# A minibinder against a loop and helix surface of a 5'-deoxynucleotidase

A glycine, set between a pair of serines and a lysine, marks an exposed loop of the 5'-deoxynucleotidase from the Microgenomates group. This loop and the helical surface beside it form the site for a 94-residue minibinder. All structures and binding effects described here are computed, and none is measured.

Target sequence: MKAFYDKIVKIKHTKRQGWLDRGLDSDTIGSHVFGAMNIGWYLSSLEKVDPNKVVTMLLVHDLVMAEIEDITPSSGKYKIKKDLEEVAKLKVSESLPKELSKNYLLLFDEFQKMETVEAQVAREADKLETLFQGEVYEEKTDKNLLDEFLSTYKGIFKTKHGKKLFDEIKLRHNQKYDTKS

Starting binder sequence: HKPTDEEDERAYRRMQNVKNTLSGEELIEELMDFVKNHPELRKLLEQLLEHNKGKDLHIVGMAFLAYLYYEHPDEFDRIIKILDKKADKKELNR

Computed backbone of the complex, before any changes:
């Protein structure tokens, strides 16, 4: 338990690089995971997908960040991130009892593959959390923060309710900044 | 300790060239030989192989190379040169 909790402590205190790169006093990976889990519960319930699986997948999906630094899409490291995660997930699993280790790896691998509806909903919730948090930062700082995220996430939302939420965020953002240009 | 974006991109291109040119079996054979006298690295490679049993061996090889790049950069420099030479010879024979 101690080795596993040390990883949790690290995630609870690690700032998110995407917000740091934008000059913000960022929330943490742990706080992001909490937000993503709540959005995952919201989306899976509306999409009639297993919320327990979606929420648990989101709960564990960023534990690998205890083993590797947070990597943004603009970083040269981003192209090898999945390769790094293959080792990192084994190191996380070693901190767990054998049955939990097996379950963790199954959930993580499913999330990475994005082949199931549960993994798709979890992916959408994960990215929507970033967008919603970005709206909070735009309100507090009066900075245009979402353009790159909205562009990067274009086309990844496939579920009815995920698309709806993405389109609503995009519309609010465009209304706020298109009139200010 | 922290590579530049140029160093990361170069490592990515070298790893992709190896992946696209060597079979998974060829890649694992070279990595196993490389780590035969490195017990901790051999253990990691064996763990990767066991977890990915029945999957494309390139998954294992790329994960191991990425790990070496960041955690054992001198070892990465040595093995990537060996793999580059093997890949170059194979492309000349195509």
């Amino acid at each position: 338990m101690k080795a596993f909790y040390d990883k949790i402590v690290k995630i609870k205190h690690t700032k998110r690089q995407g917000w740091l790169d934008r000059g913000l006093d960022s929330d943490t990976i742990g706080s992001h995971v909490f937000g993503a889990m709540n959005i995952g519960w919201y989306l899976s319930s509306l999409e009639k997908v297993d919320p327990n699986k979606v929420v648990t997948m989101l709960l564990v999906h960023d534990l690998v960040m205890a083993e590797i630094e947070d990597i943004t899409p603009s970083s040269g490291k981003y192209k090898i991130k999945k390769d790094l995660e293959e080792v990192a997930k084994l190191k996380v699993s070693e901190s767990l009892p054998k049955e939990l280790s097996k379950n963790y790896l199954l959930l993580f691998d499913e999330f990475q593959k994005m082949e199931t509806v549960e993994a798709q909903v979890a992916r959408e919730a994960d990215k929507l959390e970033t967008l919603f948090q970005g709206e909070v930062y735009e309100e507090k700082t009066d900075k245009n923060l979402l353009d790159e995220f909205l562009s990067t996430y274009k086309g990844i939302f496939k579920t009815k309710h995920g698309k709806k939420l993405f389109d609503e965020i995009k519309l609010r953002h465009n209304q706020k900044y298109d009139t200010k240009s | 300790h922290k590579p530049t974006d140029e160093e990361d991109e170069r490592a990515y291109r070298r790893m992709q060239n190896v992946k696209n040119t060597l079979s998974g079996e060829e890649l694992i054979e070279e990595l196993m030989d490389f780590v035969k006298n490195h017990p901790e690295l051999r253990k990691l490679l064996e763990q990767l192989l066991e977890h990915n049993k029945g999957k494309d061996l390139h998954i294992v090889g790329m994960a191991f190379l990425a790990y070496l790049y960041y955690e054992h950069p001198d070892e990465f420099d040595r093995i990537i040169k060996i793999l580059d030479k093997k890949a170059d010879k194979k492309e000349l024979n195509r």

In the starting model, binder helix 1 lies against the target loop around G76, K79 and I80. Helices 3 and 4 cover the target helix from D83 to E94, and helix 3 also reaches target L105 and D109. Changes always refer to the binder. Each variant is built on, and compared with, the best design so far, called the parent.

## Helices 4 and 1 at the target helix and loop

Following M62Y, predicted affinity increases relative to the starting design. On helix 4, methionine only grazes target D83, whereas the broader tyrosine ring packs against it. Binder D5 also gains packing and a backbone hydrogen bond at target G76, binder A66 meets target I80, and binder I59 leaves target E86. The benefit may therefore be spread across the interface. M62Y is carried forward.

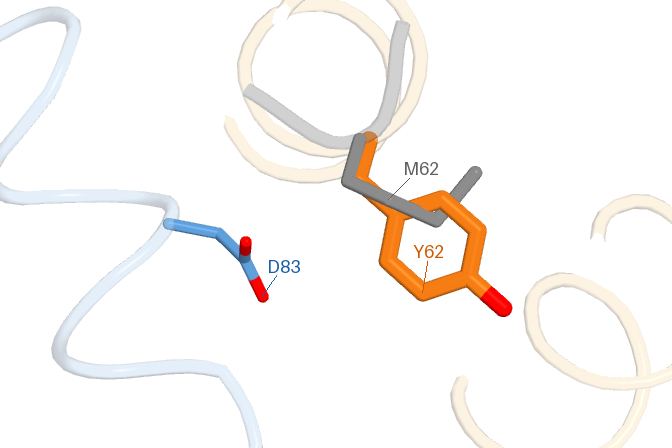
M62Y beside target D83, with the old side chain in gray, the new one in orange and target residues in blue. The close-ups each come from a single predicted structure, whose polar contacts are dashed; the text counts only contacts that most of the models share.

According to the prediction, the D8H variant binds far worse than the parent. Aspartate on helix 1 rests against target G76 and K77 and forms a salt bridge with the lysine. Histidine keeps the packing but lacks the negative charge, which probably explains the loss. A new contact between binder Y69 and target I80 does not compensate, and D8 stays.

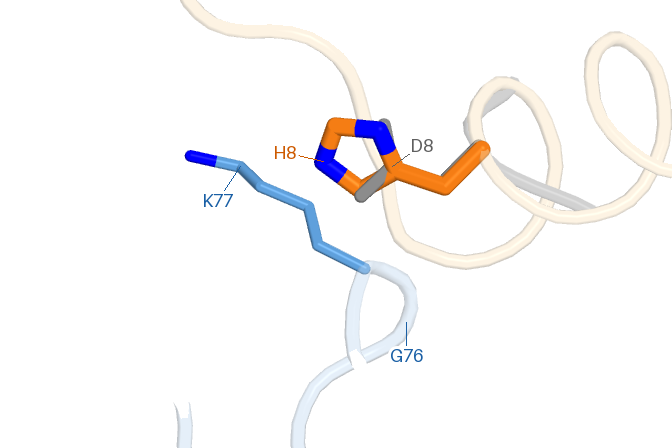
D8H beside target G76 and K77.

## The contacts of helices 3 and 1

The H51T+N52W variant performs far worse than the parent in the model. On helix 3, H51 lies against target L90 and L105 and hydrogen bonds to D109, while the shorter threonine hardly reaches target K89 and L90. Tryptophan at 52 adds a hydrogen bond to target E86. Loss of the histidine contacts is a plausible cause, although the pair does not isolate it. Neither change is kept.

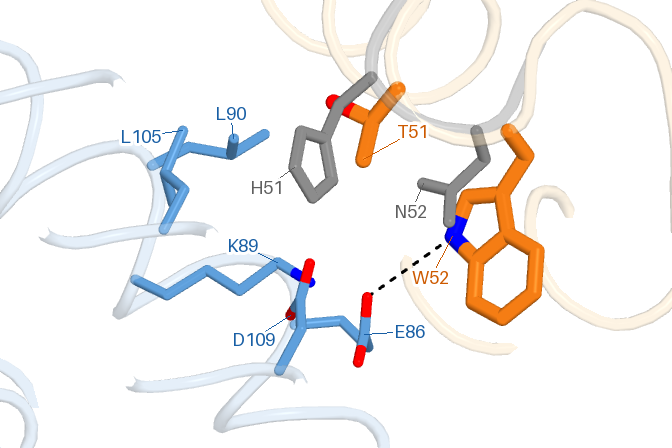
H51T+N52W with target E86, K89, L90, L105 and D109.

Put simply, D5K+L44R is predicted to make the binder hold the target more tightly. On helix 3, leucine's contact with target V87 gives way to an arginine that lies along target K91 and forms a salt bridge with E94. On helix 1, residue 5 stays against target G76, but its backbone hydrogen bond moves from G76 to S74. Binder E71 gains a salt bridge with target K91, while binder Y67 leaves that lysine and binder E9 loses its bridge to target K79. Better charge pairing along the target helix may underlie the gain, but neither change can be credited alone. Both enter the parent.

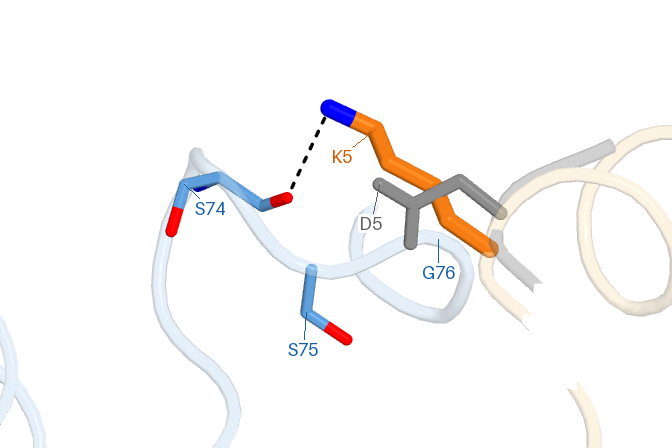
D5K beside target S74, S75 and G76.

Variant D8L+Y62R behaves as a weaker binder in the model. Leucine preserves the packing on target G76 and K77 but gives up the salt bridge, while arginine replaces ring packing on target D83 with an ion pair. The hydrogen bond from binder K5 to target S74 and the packing of binder Y70 on target E69 also disappear. The new ion pair apparently cannot offset these losses, and the parent stands.

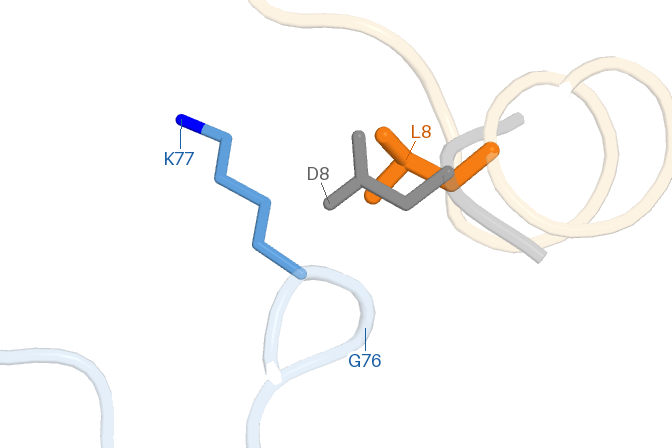
D8L beside target G76 and K77.

## Helix 4 along the target helix

After Y62M, the binder is expected to bind more tightly. The restored methionine only brushes target D83, where tyrosine packs against it, so the contacts do not explain the gain. The preference is opposite to that seen before D5K+L44R, suggesting that it depends on the surrounding sequence. This variant becomes the parent.

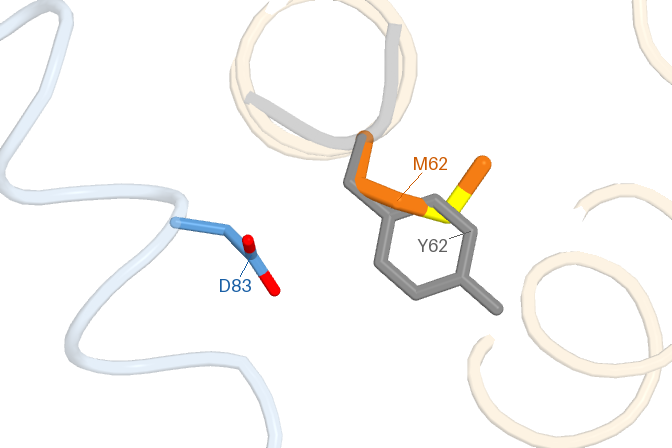
Y62M beside target D83.

Following Y67F, computed affinity stays at about the parent's level. Both rings pack against target V87, which suggests that this nonpolar contact has little need of the hydroxyl. The parent keeps tyrosine.

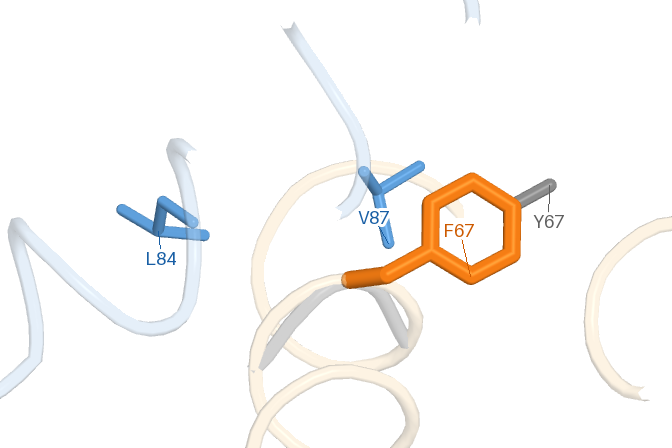
Y67F with target L84 and V87.

The M62V variant is predicted to bind much as the parent does. Valine makes firmer contact with target D83 than methionine, yet closer packing on this aspartate again appears a poor guide to the outcome. M62 remains.

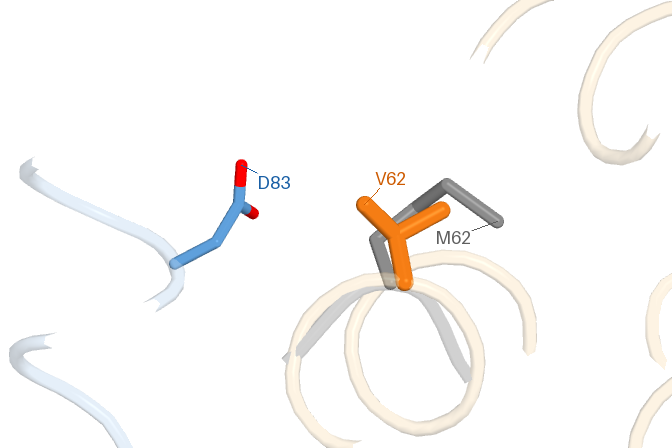
M62V beside target D83.

In the model, the A63H variant performs worse than the parent. Alanine sits against target E86, and histidine keeps that contact while adding packing and a hydrogen bond at target D83. Binder K43 and H51 gain contacts with target E94 and K89, respectively, but binder L48 leaves target E86. The contacts alone do not explain the decline, although a bulky ring may disturb how the helices seat. Alanine is retained.

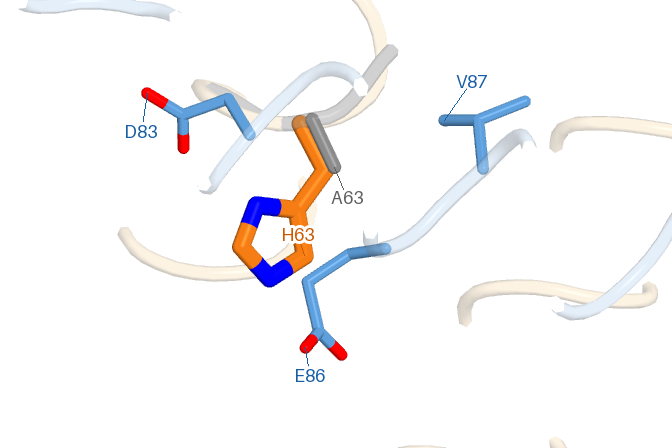
A63H with target D83, E86 and V87.

## From target E86 to the loops

N52Y is predicted to leave the binder holding the target about as before. Asparagine on helix 3 scarcely reaches target E86, whereas tyrosine packs against it and forms a hydrogen bond. Neighbouring binder H51 gains packing and a hydrogen bond at target K89 but loses target L90, so gains and losses may cancel. The change is not kept.

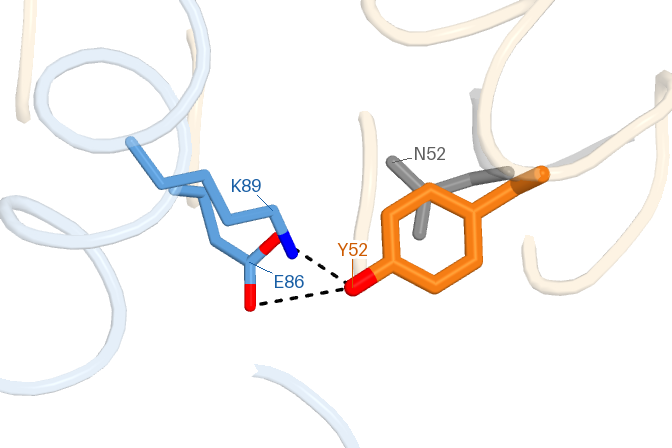
N52Y with target E86 and K89.

Variant P3L+A66Q is modelled as a severely compromised binder. It has no reliable pose, so its new contacts are unknown. In the parent, loop residue P3 only skims target K77, whereas A66 nestles among target I80, D83 and L84. A longer, polar glutamine may not fit that space, although an effect of replacing proline cannot be excluded. Both changes are dropped.

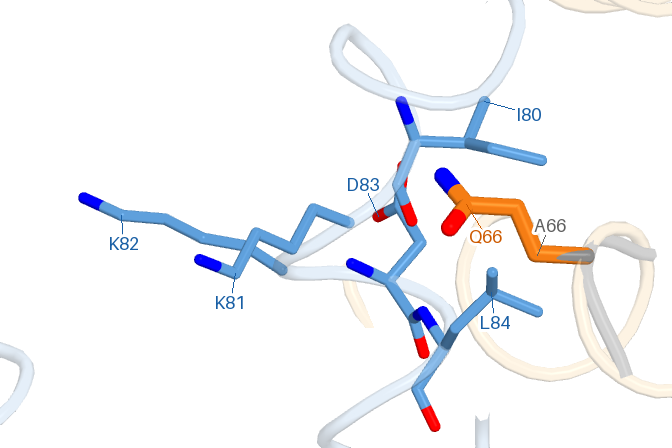
A66Q, laid onto the parent's pose, with target I80, K81, K82, D83 and L84.

After E9D, the binder is expected to bind about as before. Either acid on helix 1 makes only glancing contact with target G76, consistent with a peripheral position. Binder K5 loses its contacts with target S74 and G76 at no evident cost, suggesting that they contribute little. The parent is unchanged.

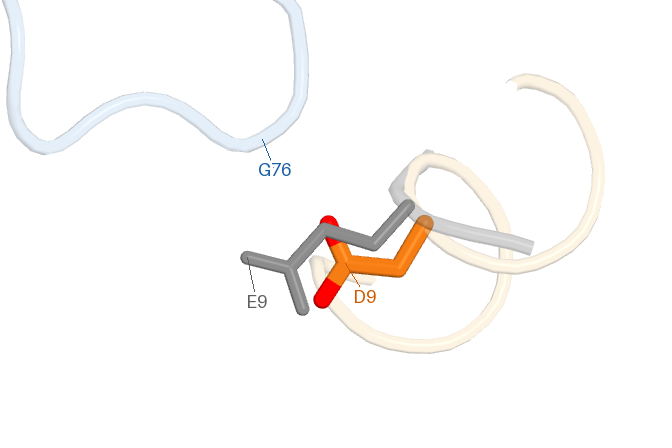
E9D beside target G76.

Following Y69Q+Y70R, predicted affinity falls sharply, and the binder cannot be placed with confidence. On the parent's helix 4, Y69 lightly touches target K77 and I80. Its neighbour Y70 packs among target I68, E69, K77 and L84 and hydrogen bonds to both the backbone and side chain of E69. Removing this ring and hydroxyl is the likelier cause, though the changes are not separated. Both tyrosines stay.

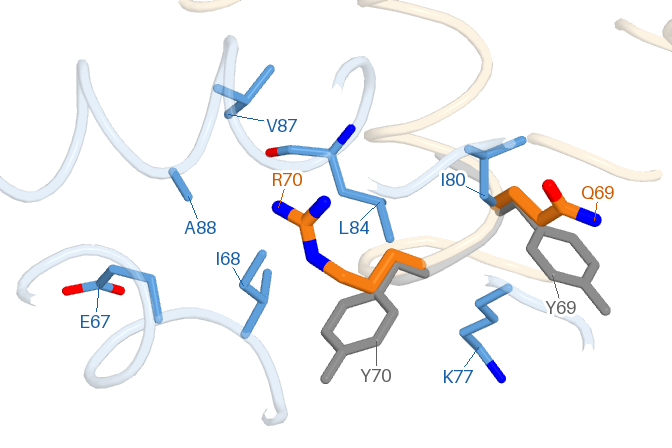
Y69Q+Y70R, laid onto the parent's pose, with target E67, I68, K77, I80, L84, V87 and A88.

According to the prediction, the D8Y variant binds far worse than the parent. Tyrosine still covers target G76 and K77 but cannot form the salt bridge. Binder K5 also loses its hydrogen bond to target S74, and binder Y70 its packing on target E69. As with histidine and leucine, packing seems unable to replace the charge, and D8 is retained.

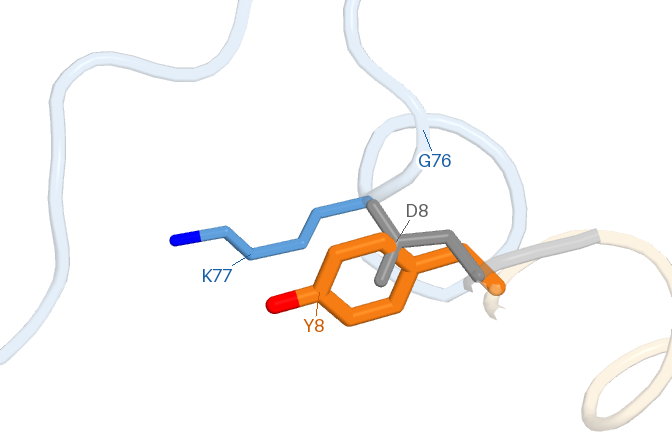
D8Y beside target G76 and K77.

The Y12W+Y70T variant performs far worse than the parent in the model. Tryptophan on helix 1 keeps tyrosine's contacts with target K79 and I80. Threonine at 70 retains only target L84, losing I68, K77 and all contact with E69. The pose shifts, breaking the bridge from binder D8 to target K77 and separating binder L48 from target E86. This again suggests that Y70 helps position the binder, although the larger residue at 12 may contribute. Neither change is kept.

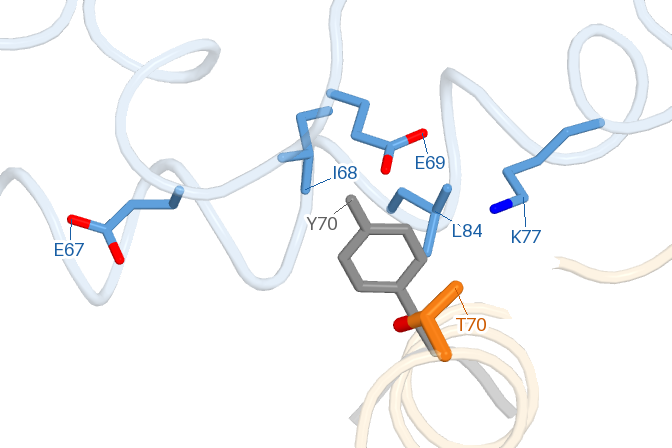
Y70T with target E67, I68, E69, K77 and L84.

## The charged side chains of the target helix

N52R is predicted to leave the binder's hold on the target about the same. Arginine turns a marginal contact with target E86 into a salt bridge, but also brings positive charge near target K89. Attraction and repulsion may balance, even with new packing of binder H51 on target K89 and binder I59 on target E86. N52 remains.

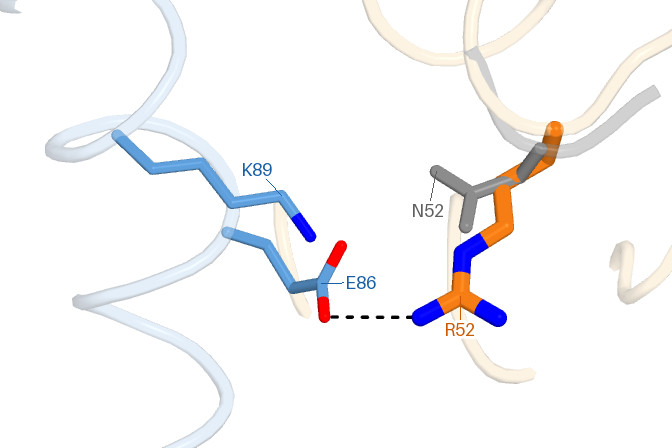
N52R with target E86 and K89.

Variant E71D+D84E behaves in the model as roughly equivalent to the parent. The shorter acid at 71 on helix 4 still forms a salt bridge with target K91, whose flexible side chain presumably accommodates either length. Binder position 84, on helix 5, has no lasting target contact in either form. The parent is retained.

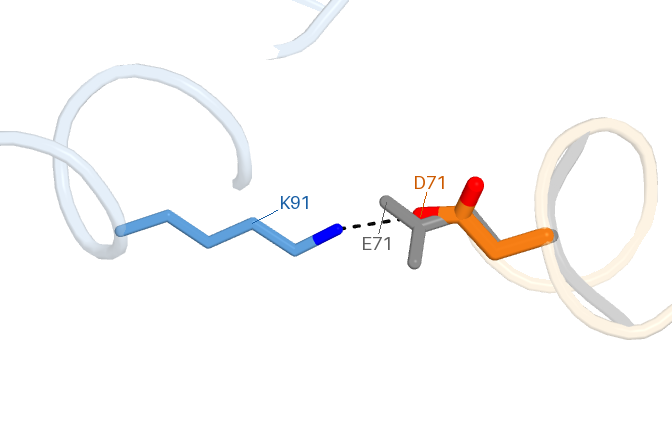
E71D beside target K91.

After K5D+Y67E, the binder is expected to bind far more loosely. Residue 5 stays against target G76 and returns its backbone hydrogen bond from S74 to G76. Glutamate at 67 still touches target V87 and adds a salt bridge with K91, while binder H51 gains a hydrogen bond to target K89. These contacts do not account for the loss. Replacing a ring with a charge beside valine may be costly, as may the charge reversal at 5. Neither change is adopted.

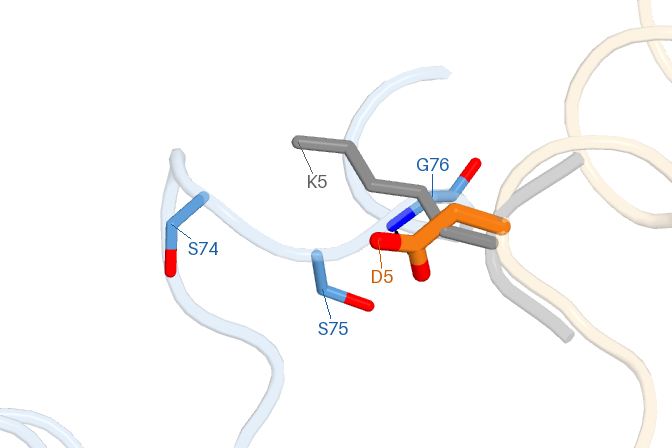
K5D beside target S74, S75 and G76.

## The interface as a whole

The best design of the series differs from the start by D5K+L44R, with position 62 back at methionine. It is predicted to bind far better than the starting design, and its interface is modelled with confidence.

Final binder sequence: HKPTKEEDERAYRRMQNVKNTLSGEELIEELMDFVKNHPELRKRLEQLLEHNKGKDLHIVGMAFLAYLYYEHPDEFDRIIKILDKKADKKELNR

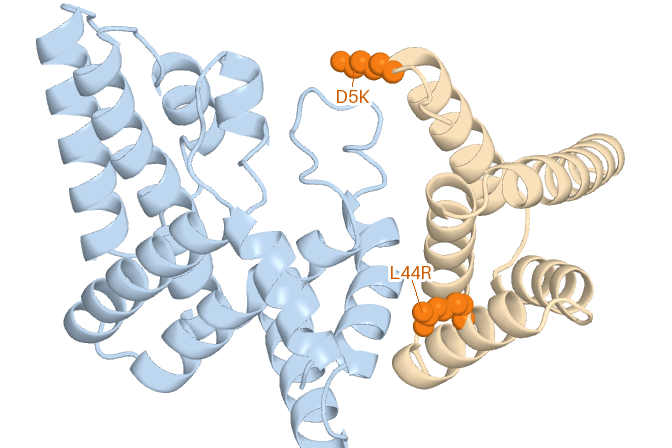
The final complex, with the target in pale blue, the binder in pale orange and the side chains changed by D5K+L44R as orange spheres.

At the target loops, the predictions favor an acid at binder position 8 to pair with target K77, the preference best supported by single changes. Paired changes point to a tyrosine at 70, packing between target I68, K77 and L84 and hydrogen bonding to E69. Binder Y12 and M15 cover target I80.

Along the helical surface, the predictions favor small residues at binder positions 63 and probably 66, an aromatic ring at 67 against target V87, and probably histidine at 51 reaching target L90, L105 and D109. Binder L48 adds nonpolar packing. Around it, binder R44 and Q47 meet target E94, and an acid of either length at 71 meets target K91. Arginine at 44 is favored together with lysine at 5.

Binder positions 9 and 52 tolerate the single changes tried, and the preference at 62 depends on context. The predictions argue against removing the charge at 8, enlarging the alanines at 63 and 66, or, on the evidence of paired changes, giving up the rings at 51, 67 and 70. An added hydrogen bond or salt bridge does not by itself ensure higher predicted affinity.